Target: GntR family transcriptional regulator from Actinomycetes

Target sequence: MVDRSLPLGPYAAVFAPLPAEGRAEAVTRRLGEAIALGLLPDGCMLPHEGDLADRFGVATVTVREALGALREADLIVTRRGRGGGSFVRSPADGGRAAMLARLAHLGLGDLRDLADHYTAISGRCAYLAAERADEDDLTRLHRLAAQRAAPDEPGGIPRLEGNFHLELAAVAQSARLTREEMALQRQAGPLLWLAHAEAGGAAATTAAHERIASAVAGGDPGTARARAEDHVSELFDSVRTLHRHARGSRTRRTP

Starting nanobody binder, numbered sequentially along the chain: EVQLVESGGRLVRTGGSLRLSCAASGFTVSAAAMGWFRQAPGKEREVVAAIWGMIGLIHHADFVKGRFTISRDNAKNTVYLQMNSLKPEDTAVYYCAADLGVGMDGEYEYWGQGTQVTVSS

Co-folded model of the target and the binder:
Amino acid sequence: MVDRSLPLGPYAAVFAPLPAEGRAEAVTRRLGEAIALGLLPDGCMLPHEGDLADRFGVATVTVREALGALREADLIVTRRGRGGGSFVRSPADGGRAAMLARLAHLGLGDLRDLADHYTAISGRCAYLAAERADEDDLTRLHRLAAQRAAPDEPGGIPRLEGNFHLELAAVAQSARLTREEMALQRQAGPLLWLAHAEAGGAAATTAAHERIASAVAGGDPGTARARAEDHVSELFDSVRTLHRHARGSRTRRTP
Amino acid sequence: EVQLVESGGRLVRTGGSLRLSCAASGFTVSAAAMGWFRQAPGKEREVVAAIWGMIGLIHHADFVKGRFTISRDNAKNTVYLQMNSLKPEDTAVYYCAADLGVGMDGEYEYWGQGTQVTVSS
């Protein structure tokens, strides 16, 4: 298409339902974090208010209030009339400074807990996908596993990771696991982007996804799970390395 | 140990001003989502304002827009709520809350004990 509308599928984790409270400040935070951390392409058009409201499970007036806050923060710009909408204003550094600061304040226990959770959900999704995939599922999974990101594409690695793991959860046919996977991609995506962008991790991510997809296609649940767990271990090894560097820099600044 | 300690709540006259403070320890406020909530007797707790991220992204609830301002002082690890043009309807216990990003999406994991604000006619 010629317009700059976001396809919702590749960005499903950003637009996942909000908790039951449905507060406007939660919408502002969800979108504001995604934009400030470079997870949404600069200049892209957000879904319209009604679509956002449906996706988040909130009233349209709640979305309108949140969009107002985002405009005040210069994270979106709104145009009226035909072709109008709310357009993303991403930071020039792709969110790197904000994410490094966030990483420096996380404890090692918090990272370990996130990694354990990610491993449990992704491993189980891979296991079940290998048991439950049909031919159409395999076609989609292989297509997603083959996706690439440009080396310097802001948000590229979180997009690759999110696309693949959300599809894996869908193939596993579990609404609860899909909800958990969406939450994990929101929490981990920016950290993974930062760690892998530094190390050139897009190729490693693609290779890992291909290995998992191959085990799923072979109907081998144990291998699919093991490969998913290995992938998560590799991802978080990179995050832990960057965490040590970021905390060293923070400690030096503090004294 | 994460702690949030609110202060500054008191009795003020309609039209008056008041500043609430929330001193945080055990984490850095600039790395968290920080919020002010209020609860009037017999009413549900509601968000008043929130500030988060290194860029200090701010949300004020529409019912306080133009009257209340959330801010933070990273050097003092403190979040403020400046309340102007106070109305009797603003009478409530005000709570400081923090979401450090390690819990469930959209949940504020840590809460202060609250500070009472009373606005008289």

All structures and outcomes described here are computed, and none is measured.

## Trial 1: H59->W

The binder mutation H59->W, in CDR2, is computed to be unfavorable relative to the starting design, the first parent. H59 lies against target A24, E25 and A69 and hydrogen bonds to target T28 and E65. The variant cannot be placed reliably, but a bulkier ring with one nitrogen probably cannot keep both bonds.

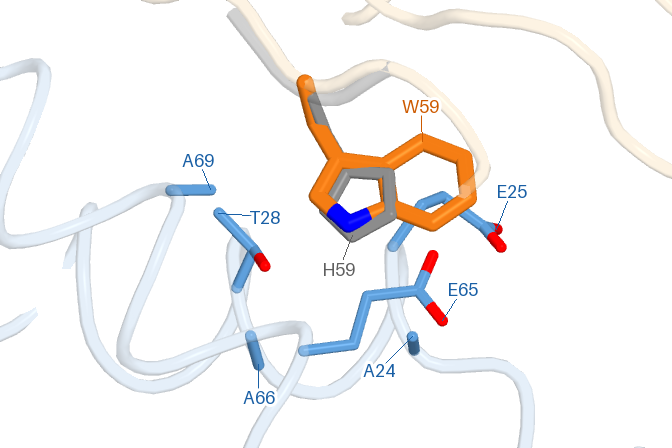
H59->W overlaid on the parent's pose near target E25, T28 and E65, with the old side chain gray, the new one orange and target residues blue. The close-ups each come from a single predicted structure, whose polar contacts are dashed; some don't hold up in repeat predictions, and the text doesn't count them.

## Trial 2: G103->E

G103->E, in CDR3, gives a poorer predicted binder. The glycine has no persistent contact with the target and the variant's placement is uncertain, so contacts do not explain the result.

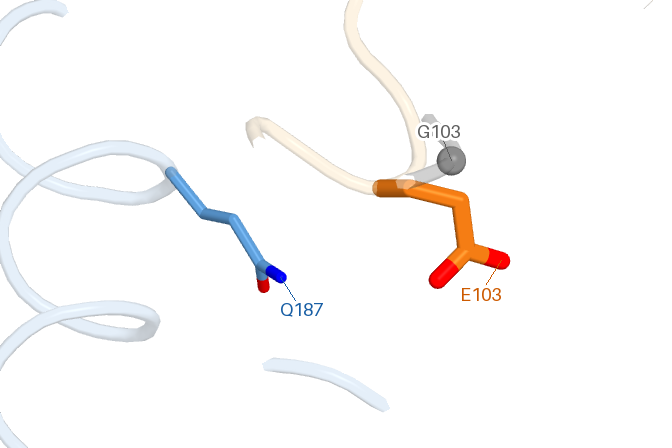
G103->E beside target Q187.

## Trial 3: L57->M

With L57->M in CDR2, predicted binding is weaker. Leucine rests on target T28, G32 and L75. No dependable pose emerges for methionine, whose flexible, unbranched chain may fit this largely nonpolar patch less snugly.

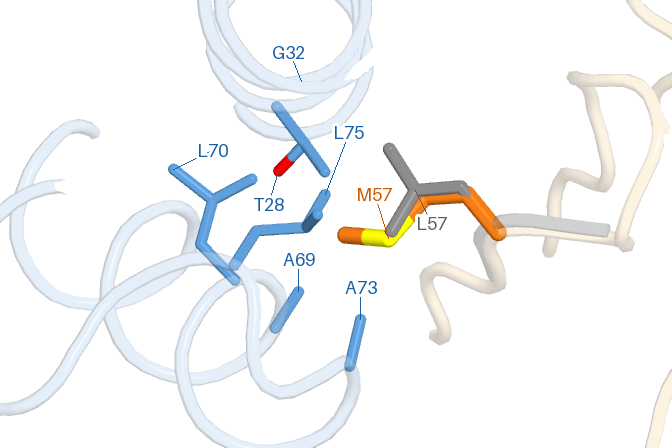
L57->M on the parent's pose, with target T28, G32, L70 and L75.

## Trial 4: D105->I and G106->T

The CDR3 pair D105->I and G106->T is predicted to be damaging. In the parent, D105 forms salt bridges with target R30 and R186, and the G106 backbone hydrogen bonds to target R23. The new contacts are uncertain. Isoleucine removes the charge and threonine may restrict the loop, so either could be responsible.

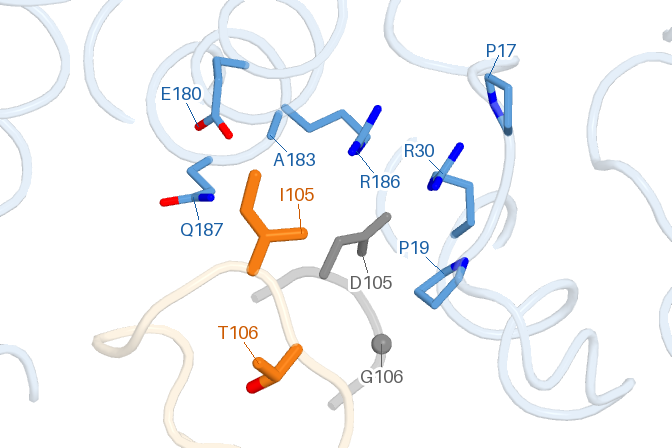
D105->I and G106->T on the parent's pose, near target P19, R30 and R186.

## Trial 5: Y108->E

Y108->E, in CDR3, weakens predicted binding. The tyrosine only grazes target R23, E25 and R29, and the variant has no reliable pose. Repulsion from target E25 or loss of the ring's support for the loop may outweigh any attraction to the arginines.

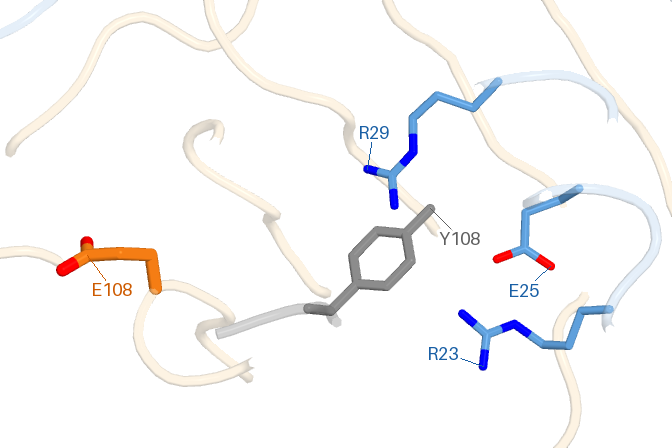
Y108->E on the parent's pose, with target R23, E25 and R29.

## Trial 6: T28->V and A31->K

Together, T28->V and A31->K in the binder's CDR1 are computed to be unfavorable. Binder T28 brushes target H105, while binder A31 sits against it. A long, charged lysine may be hard to accommodate there, but the variant's pose is unresolved and neither mutation is tested alone.

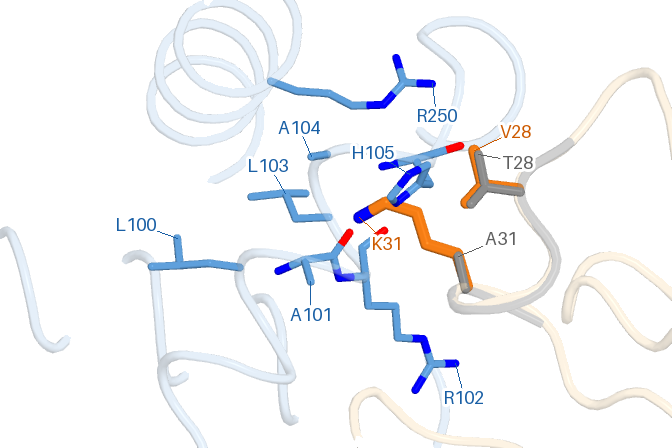
Binder T28->V and A31->K on the parent's pose, near target A101, R102 and H105.

## Trial 7: D105->R

The CDR3 charge reversal D105->R yields a poorer predicted binder, leaving the starting design as the parent. Aspartate pairs with target R30 and R186, which would be expected to repel an arginine. Although the new contacts cannot be assigned, this trial and trial 4 are both consistent with a preference for negative charge here.

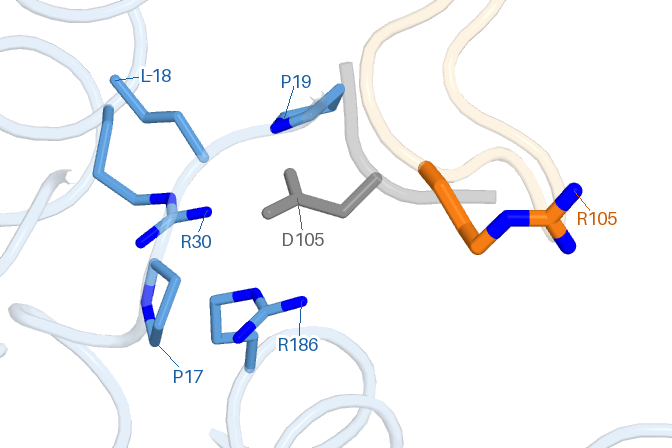
D105->R with target P19, R30 and R186.

## Trial 8: V102->I

V102->I, in CDR3, is predicted to be advantageous, and the variant becomes the parent. Valine scarcely reaches target D110, whereas isoleucine packs against target L106 and L114 and makes a backbone hydrogen bond to target R102. Binder M104 also gains contact with target E33. The extra carbon plausibly helps the loop reach hydrophobic surface.

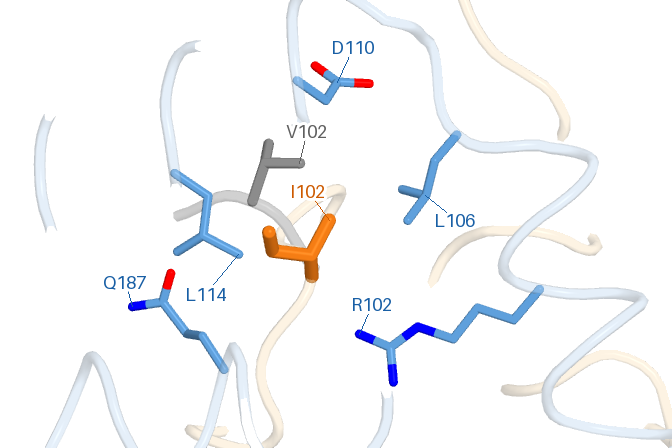
Binder V102->I among target R102, L106, D110 and L114.

## Trial 9: H59->Y

Predicted binding is much weaker with H59->Y in CDR2. The parent's histidine still hydrogen bonds to target T28 and E65, and the variant cannot be positioned with confidence. As with tryptophan, a larger ring seems unable to reproduce that polar fit.

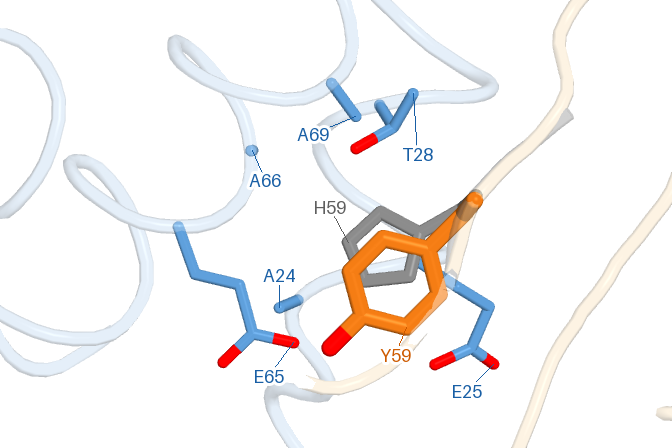
H59->Y on the parent's pose, near target A24, E25, T28 and E65.

## Trial 10: W52->Y

W52->Y, in CDR2, gives a better predicted binder and is carried forward. Tryptophan lies against target T28 and R29. Tyrosine keeps the R29 contact and engages target E25 through packing and hydrogen bonds, including one to its backbone. Elsewhere, binder I55 gains contact with target L75, while binder E107 loses target P19. The hydroxyl probably suits these charged surroundings better than the large indole does.

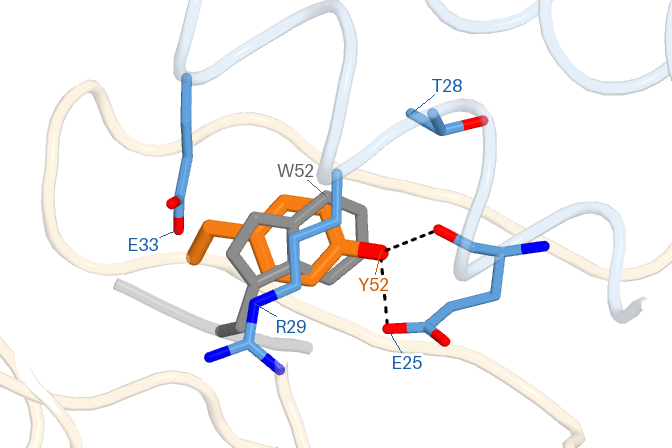
W52->Y with target E25, T28, R29 and E33.

## Trial 11: A31->N and Y108->M

Combining A31->N in CDR1 with Y108->M in CDR3 is predicted to be severely damaging. In this parent, A31 only skims target A101, R102 and H105, but Y108 rests on target E25 and hydrogen bonds to it. Methionine lacks the hydroxyl, a possible cause, although the variant has no trustworthy pose and asparagine may also contribute.

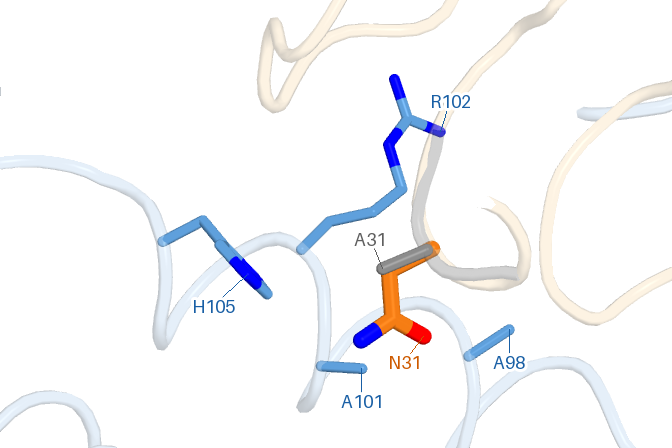
A31->N on the parent's pose, near target A101, R102 and H105.

## Trial 12: M104->Q

The CDR3 mutation M104->Q is computed to be unfavorable. Methionine lies among target R30, A34, L39 and R186, whereas the similarly sized but polar glutamine holds no lasting contact. The pose shifts: binder A33 gains target R29, but binder M54 and I55 lose target A98 and L75, respectively, and the backbone hydrogen bond from binder G101 to target R102 disappears. A hydrophobic side chain here thus appears to steady the wider interface.

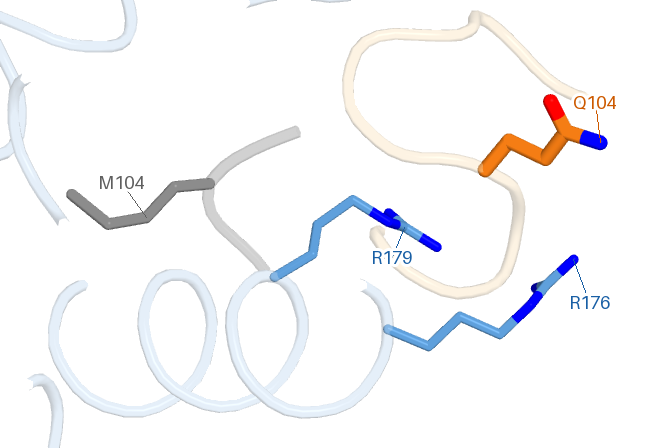
M104->Q near target R176 and R179, with the parent overlaid on the new pose.

## Trial 13: H59->W

Applied to the current parent, H59->W makes a far poorer predicted binder. Tryptophan still packs against target A24, E25 and T28 but loses histidine's hydrogen bonds to target T28 and E65. Binder A33 gains target R29, binder I102 trades target L191 for D110, and binder M104 leaves target A34 and L39. Packing alone apparently cannot replace the hydrogen bonds, in line with trials 1 and 9.

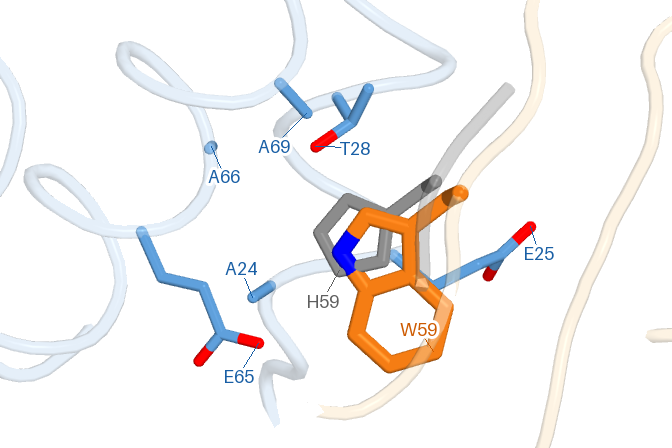
H59->W with target A24, E25, T28 and E65.

## Trial 14: G26->F and Y52->R

With G26->F in CDR1 and Y52->R in CDR2, predicted binding is much weaker. Binder G26 has only marginal contact with target H105, while Y52 hydrogen bonds to target E25 and lies against target R29. The variant's placement is uncertain. Arginine may be repelled by target R29 and R102, but an effect of the phenylalanine cannot be excluded.

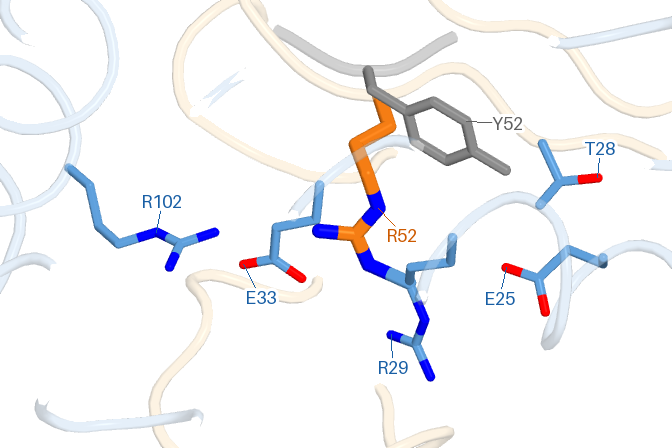
Y52->R with target E25, R29, E33 and R102.

## Trial 15: G26->H and Y52->D

With G26->H and Y52->D at the same two positions, predicted binding is much stronger, and both mutations pass into the parent. Like glycine, H26 only grazes target H105. D52 gives up the hydrogen bonds to target E25, stays against target R29 and forms a salt bridge with target R102, despite the like charge of target E33 nearby.

Binder A33, F37 and L100 gain contacts with target R29, R23 and H105, respectively. In exchange, binder M54 and M104 lose target A98 and A34, and binder D105 loses its salt bridge to target R30. The contacts suggest that a small acid suits the two arginines beside position 52, but no variant separates its contribution from that of H26.

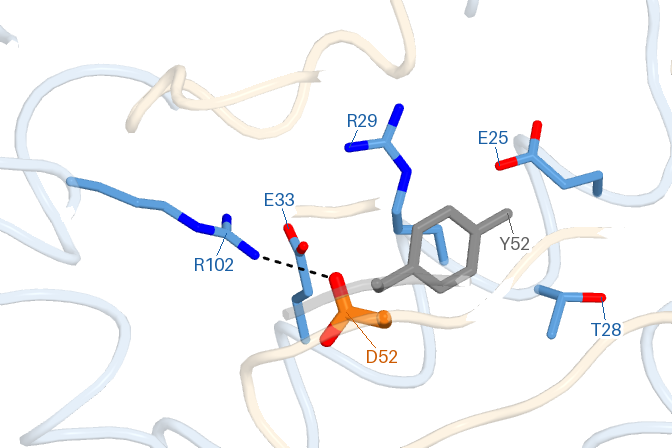
Y52->D with target E25, R29, E33 and R102.

## Trial 16: F27->D and A31->R

The CDR1 pair F27->D and A31->R is computed to be highly unfavorable. Binder F27 leans on target H105, whereas aspartate finds no stable partner. R31 replaces alanine's backbone hydrogen bond to target R102 with packing against target H105, a hydrogen bond to that residue's backbone and a salt bridge to target D110.

The binder shifts, and its D52 loses the salt bridge to target R102. Binder M54 moves from target G95 and M99 to R102, and binder L57 gains target G32. The new contacts apparently fail to repay the disruption of CDR2, though neither mutation can be singled out.

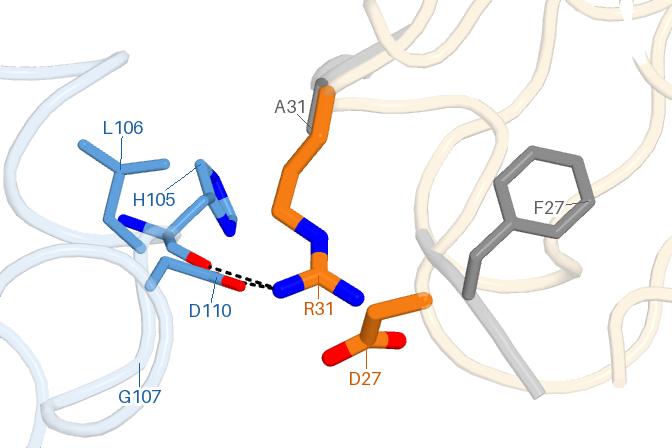
F27->D and A31->R near target H105, L106 and D110, with the parent overlaid on the new pose.

## What the predictions favor

The best design is the variant from trial 15. It differs from the start by G26->H, W52->D and V102->I and is a far better predicted binder, with a confidently modelled interface.

Final sequence: EVQLVESGGRLVRTGGSLRLSCAASHFTVSAAAMGWFRQAPGKEREVVAAIDGMIGLIHHADFVKGRFTISRDNAKNTVYLQMNSLKPEDTAVYYCAADLGIGMDGEYEYWGQGTQVTVSS

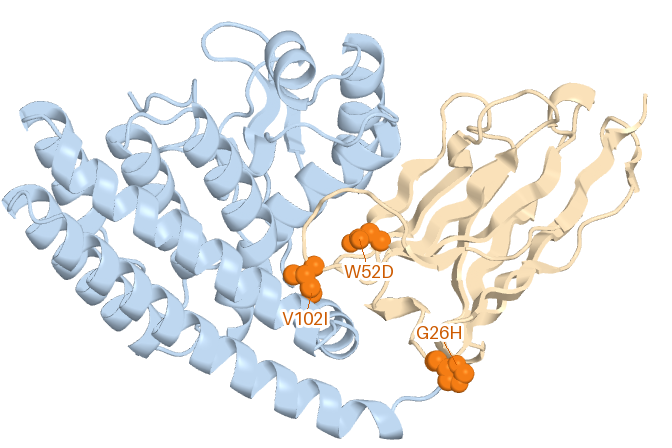
The final complex, with the target pale blue, the binder pale orange and the side chains that differ from the start as orange spheres.

The predictions favor a binder that meets this largely helical, arginine-rich surface mainly through CDR2 and CDR3. In CDR2, they favor histidine at 59, bonded to target T28 and E65, and leucine at 57. At 52, tyrosine is preferred to tryptophan, and aspartate, tested only alongside H26, does best.

In CDR3, they favor hydrophobic side chains at 102 and 104. In the final model, I102 sits among target M99, R102, L103, P190 and L191, and M104 lies against target L39 and R186. Binder D99 pairs with target R29, although it is never varied. Binder G103 and G106, which make backbone hydrogen bonds to target arginines, and Y108, bonded to target E25, appear worth keeping. So does D105, although its salt bridges do not persist in the final model.

The changes to avoid, by these predictions, are larger aromatic rings at binder position 59, glutamate at 103 or 108, polar glutamine at 104 and arginine at 105. Arginine at 52, loss of the F27 ring and larger residues at 31 also look unfavorable, on the weaker evidence of paired mutations.